# Fitting a nanobody to a tail assembly chaperone

How can a binder grip a helical surface where leucines and valines lie among amides, hydroxyls and acids? It must cover the nonpolar patches without stranding polar groups away from water. The target here is a tail assembly chaperone from Lactobacillaceae, possibly a single domain of it.

Target sequence: MTVKINAKKLGIKAPVEVKESNRNFLKILKIQKQMLKVQTLSEDASDEDLLTTTIESNEAVIDFITDILRLDSKHADKLMDLSTEETGELMQQIILKLQHQDPEELNEAQADEAEEQLTETEKK

Starting nanobody: QLQLVESGGGLVQAGGSMRLSCAASGTIFNYEVGWHRQAPGKQRELVAKLGSVGTHWDDSVKGRFTISRDNTKNTVYLQMNSLKVEDTAVYYCAARFTLNLLLYYWGQGTQVTVSS

Here is the predicted structure of the unmutated complex.
């Protein structure tokens, strides 16, 4: 049970296979907990708190990607050369694929479920 | 440099409904997105925000407003129901990159006027 991650931005041409394991699931929960901390910061948070949280989040994302893709030092160096937006996009791909929560698939599934409920009632 | 453009504002009767839209010039997938508002003579205040794992609401709009986003269209929506005169304000779309919390991107604002 694996998912395929597109890591071409890191110079890895073939998709990286990542196991759907308890170990990897716990890594996802850990990074999601950090992202929740970002969301729950007070609107009045100081610049120091924002910087501290930003640093923690970037370190956590880089560690998460390096660890879950099992990057060697060469590809970890290329990860450090990515923009923060590119880094965030790679993190999101990994999380969504391992949790089977592709936003396009989820949006379509939610719409299909609502439509299916209504159309089945109306048809019958 | 993410650009945000609001639309959908205008005049509405108290008790009515209105939907605001915010078009982004690029991907908003890794952004915390939201709506703020500023009434005349008041400071800008958070209305609602939507992150990767949840939604935060201001208490005054909880249950009446719904925030959503369409990542394929890079658009954020604010559905406003049961509008009150005190909801009258300029509404601003905002986006904050989750990996750089000091960077906020703001739209130009759209006026919402609720008449009694």

All structures and binding outcomes below are computed, not measured. Each design in this ranked series makes one substitution in the parent, the best nanobody so far, and is compared with it. Numbering runs sequentially along each chain and follows no antibody scheme.

## Design 1

Characterise the predicted binding outcome of Y to K at position 104.

Improved binding is predicted, and this design becomes the parent. In CDR3, tyrosine and lysine alike only graze the target's E43, although the pose shifts. A positive charge near that acid plausibly helps, since electrostatic attraction needs no close packing.

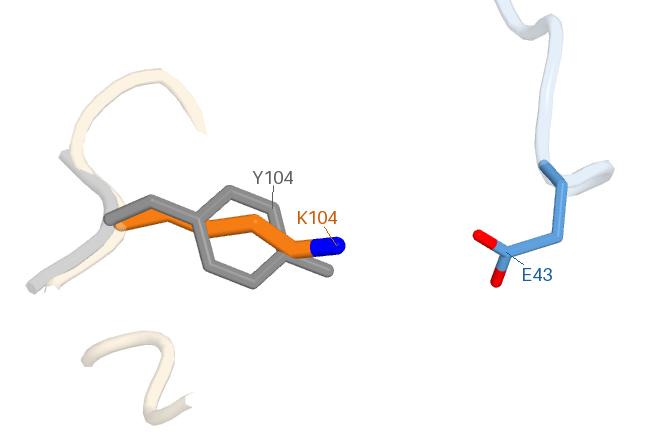
Y to K at position 104 beside target E43, with the old side chain gray, the new one orange and target residues blue. Here and below, any dashes link polar atoms that lie close in one sampled model; only those that persist from model to model count as bonds in the text.

## Design 2

What affinity change is expected for F to L at position 97?

A decrease is expected, so F97 stays. This CDR3 ring rests against target T84 and E85, whereas leucine keeps only E85. The smaller side chain probably covers the patch less well, and new contacts from binder S52 and L99 in the shifted pose do not compensate.

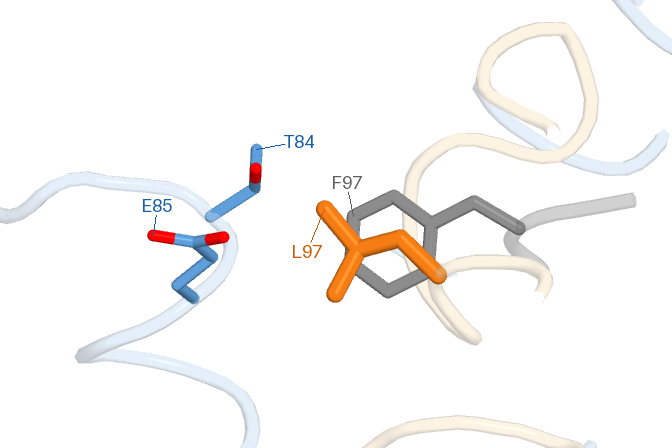
F to L at position 97, with target T84 and E85.

## Design 3

Is the interaction likely to be reinforced by R to K at position 96?

No, it is predicted to be undermined, and the parent stands. This CDR3 arginine brushes target V38 and L50, while lysine makes no lasting contact and the pose moves. Both are cations, so arginine's reach or guanidinium group may be what matters.

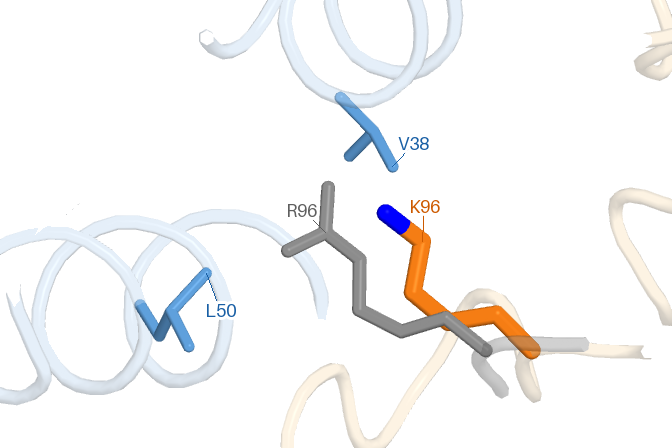
R to K at position 96, with target V38 and L50.

## Design 4

Assume W to Y at position 57 is introduced. Is binding predicted to drop?

No, it is predicted to stay about level, and W57 is retained. Neither ring at this CDR2 position touches the target consistently, which may explain the indifference.

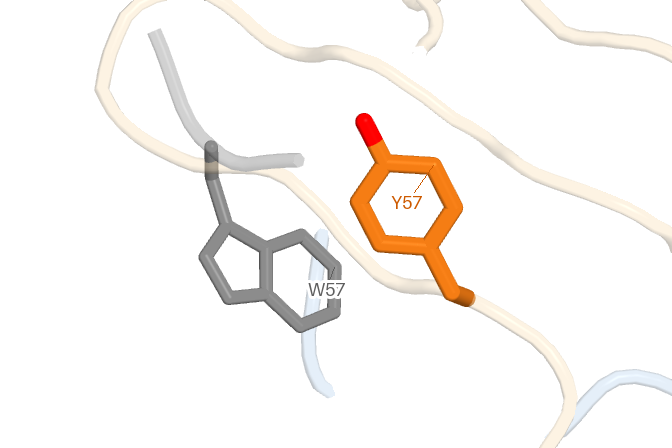
W to Y at position 57, with the old binder laid onto the new pose and no target residue close enough to draw.

## Design 5

Describe the predicted effect on binding of F to Q at position 29.

Predicted binding is essentially unchanged, so the parent remains. In CDR1, phenylalanine lies against target Q92 and L96. Glutamine keeps only Q92, while a shift brings binder V53 against target Q32. The aromatic ring appears dispensable.

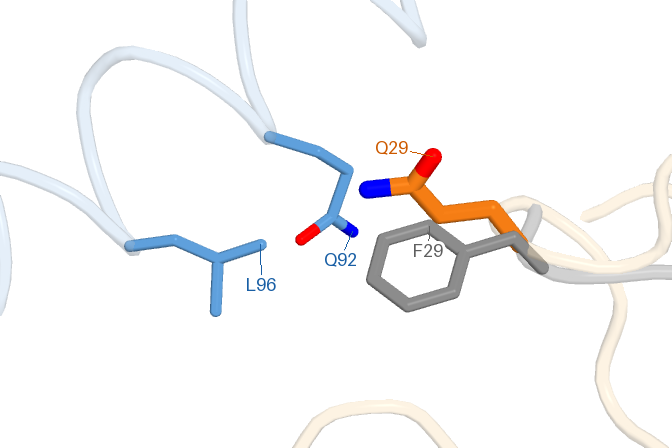
F to Q at position 29, with target Q92 and L96.

## Design 6

What is the expected affinity change for E to Y at position 32?

None to speak of is expected, and the substitution is set aside. The CDR1 glutamate skims target V38 and Q39. Tyrosine packs against both and hydrogen bonds to the backbone of target M35, and binder T27, F29 and K49 also gain contacts. These gains leave the level result unexplained.

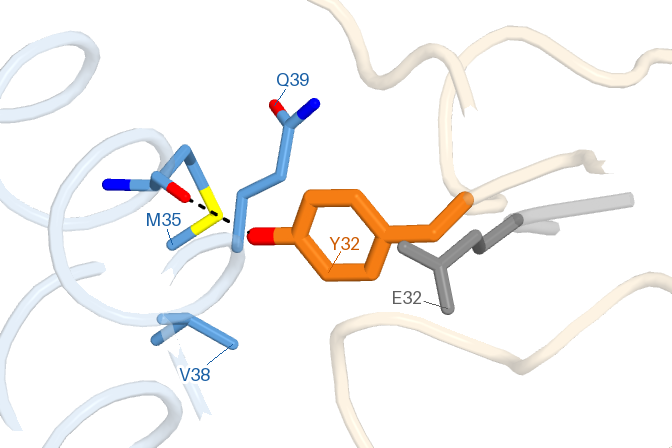
E to Y at position 32, with target M35, V38 and Q39.

## Design 7

Is R to G at position 96 likely to strengthen the interaction?

No, a severe weakening is predicted, so R96 stays. Glycine gives up the light touch on target V38 and L50, while binder N30 gains contacts with target E85 and E89. That hardly explains so large a loss. Arginine may support the shape of CDR3, a job lysine would do less well and flexible glycine far less.

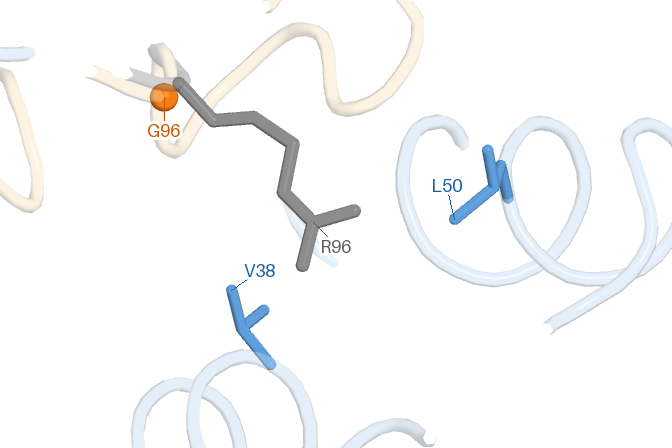
R to G at position 96, with target V38 and L50.

## Design 8

Suppose N to R at position 30 is made. Is binding predicted to fall?

Yes, it is predicted to fall sharply, and N30 is kept. This CDR1 asparagine sits against target G88 and hydrogen bonds to target Q92. With arginine, no reliable pose emerges. A glycine in a helix allows close approach, which may leave too little room for a long side chain.

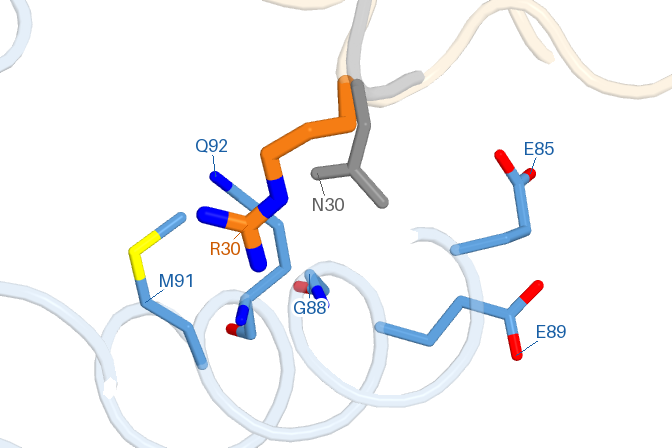
N to R at position 30, laid onto the parent's pose near target E85, G88, E89, M91 and Q92.

## Design 9

Characterise the modelled outcome of L to H at position 99.

Modelled binding is greatly impaired, so the parent stands. The CDR3 leucine nestles among target S57, N58 and T84, and its backbone hydrogen bonds to that asparagine. The histidine design cannot be placed with confidence. A flat, polar ring probably fits this spot poorly.

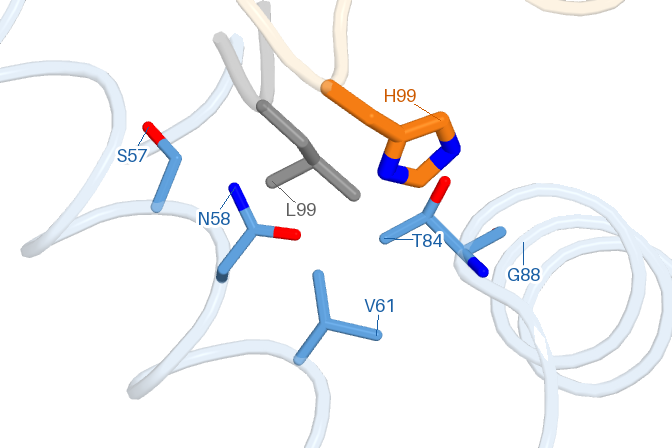
L to H at position 99, with target S57, N58, V61, T84 and G88.

## Design 10

How is affinity expected to change with F to Y at position 29?

It is expected to change very little, and the parent is retained. Both rings contact target Q92 and L96, and the backbone of binder S52 gains a hydrogen bond to target Q39. The added hydroxyl seems tolerated without being useful.

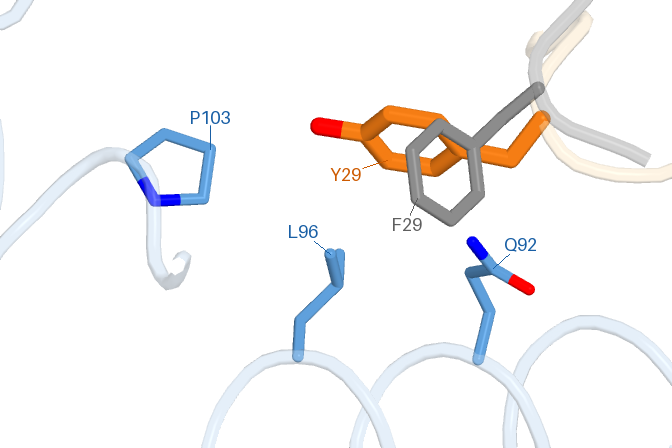
F to Y at position 29, with target Q92, L96 and P103.

## Design 11

Is the interaction likely to be reinforced by L to V at position 99?

No, it is predicted to be badly undermined, so L99 stays. Leucine's fit against target S57, N58 and T84 gives way to an uncertain pose. Valine is nonpolar too, but shorter and branched nearer the backbone. Together with histidine, it suggests that this position needs leucine's particular reach and shape.

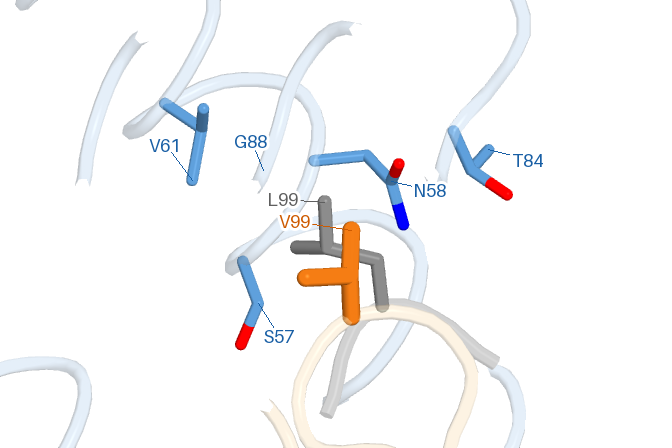
L to V at position 99, with target S57, N58, V61, T84 and G88.

## Design 12

Assume E to V at position 32 is introduced. Is binding predicted to drop?

No, it is predicted to rise, and this design becomes the parent. Where glutamate only grazes target V38 and Q39, valine settles against Q39. In the shifted pose, the backbone of binder G51 hydrogen bonds to target Q39, and binder V53 and T98 meet target Q32 and V38, respectively. Tyrosine also removes the charge but brings no benefit, so compactness probably counts.

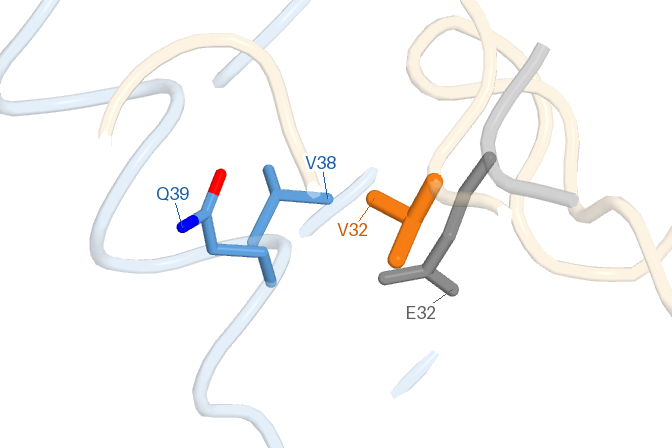
E to V at position 32, with target V38 and Q39.

## Design 13

Describe the predicted binding outcome of N to S at position 100.

Strongly impaired binding is predicted, and N100 is kept. Either CDR3 residue scarcely reaches target T54, so direct contacts do not explain the loss. The pose moves and binder G51 loses its bond to target Q39, hinting that asparagine helps to position the binder.

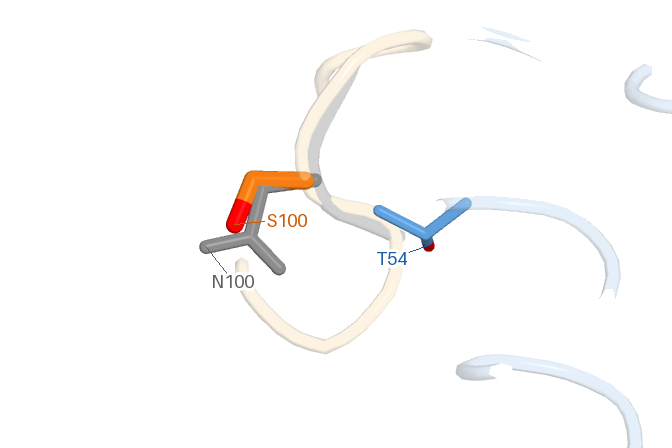
N to S at position 100, with target T54.

## Design 14

What affinity change is expected for N to F at position 30?

A decrease is expected, so the parent remains. Asparagine now rests on target G88 and hydrogen bonds to its backbone. Phenylalanine spreads over target G88, M91 and Q92 in a shifted pose, but its ring cannot make that bond. As with arginine, the comparison suggests a preference for a small polar side chain.

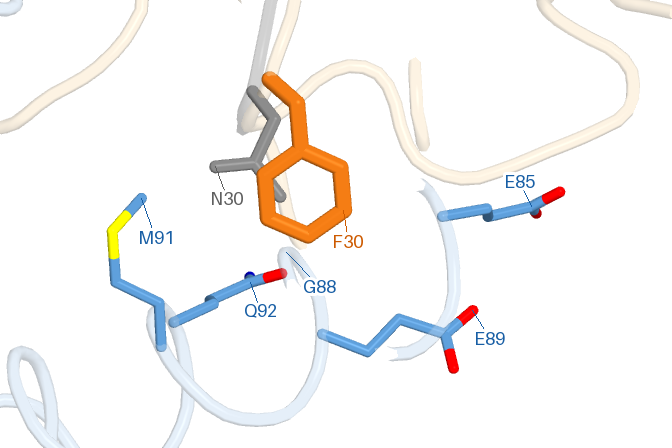
N to F at position 30, with target E85, G88, E89, M91 and Q92.

## Design 15

Is F to M at position 97 likely to strengthen the interaction?

No, it is predicted to be left much as it is, and F97 stays. The ring touches target T84 in this parent, while methionine reaches both T84 and E85. The pose adjusts, with binder L99 gaining target T87 and binder T98 losing target V38. Methionine's length may let it replace the ring better than leucine does.

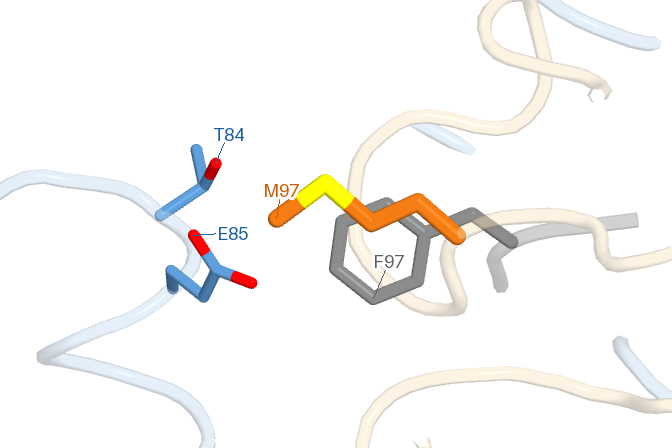
F to M at position 97, with target T84 and E85.

## Design 16

Suppose L to A at position 101 is made. Is binding predicted to fall?

No, it is predicted to hold roughly steady, and L101 is retained. This CDR3 leucine contacts target V38, L50 and T53. Alanine keeps only L50 but preserves the backbone hydrogen bond to target T54. That bond may matter more than bulk, or new packing by binder V32 and N100 in the shifted pose may compensate.

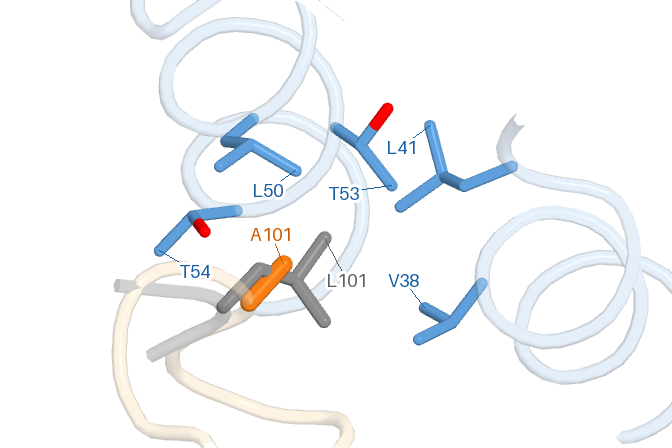
L to A at position 101, with target V38, L41, L50, T53 and T54.

## Design 17

Characterise the predicted binding outcome of F to I at position 29.

Improved binding is predicted, and the substitution is carried forward. Isoleucine keeps the contact with target Q92 and gives up target L96. As the pose shifts, binder N30 moves its hydrogen bond from the backbone of target G88 to that of E85, and binder V53 leaves target Q32. Glutamine touches the same residue without benefit, in an earlier parent, so the contacts do not fully explain the gain.

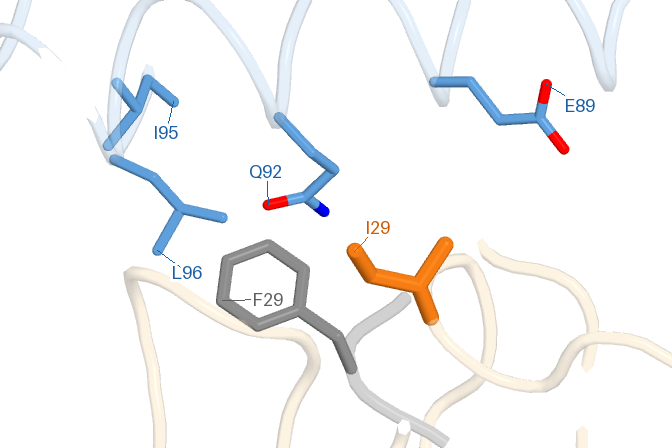
F to I at position 29, with target E89, Q92, I95 and L96.

## What the target wants

The best design overall is design 17, which combines Y to K at position 104, E to V at position 32 and F to I at position 29. It is predicted to bind far better than the start, through a confidently modelled interface.

Final nanobody: QLQLVESGGGLVQAGGSMRLSCAASGTIINYVVGWHRQAPGKQRELVAKLGSVGTHWDDSVKGRFTISRDNTKNTVYLQMNSLKVEDTAVYYCAARFTLNLLLKYWGQGTQVTVSS

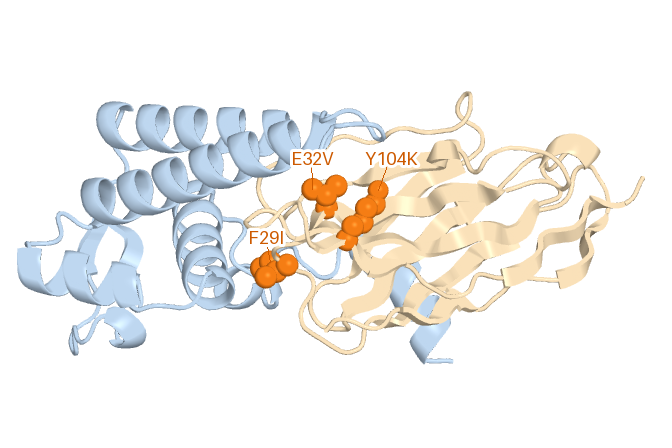
The final complex, with the target pale blue, the binder pale orange and side chains that differ from the start as orange spheres.

The predictions favor a CDR3 that lays nonpolar side chains along the helices: leucine at 99 against target S57, N58 and T84, and phenylalanine or methionine at 97. Binder L101 and L102 both cover target L50, although 101 tolerates alanine. Binder R96 and N100 are favored despite their scant contact, possibly for loop shape.

In CDR1, the predictions favor compact residues: isoleucine at 29 beside target Q92, asparagine at 30 over target G88 and valine at 32 against target Q39. CDR2 also hydrogen bonds to that glutamine. Lysine is favored at 104, where in the final model it joins binder K49 in forming salt bridges to target E43.

The predictions argue against bulky residues at 30, histidine or valine at 99, leucine at 97, lysine or glycine at 96 and serine at 100. On this surface, extra contacts alone are a poor guide to better predicted binding.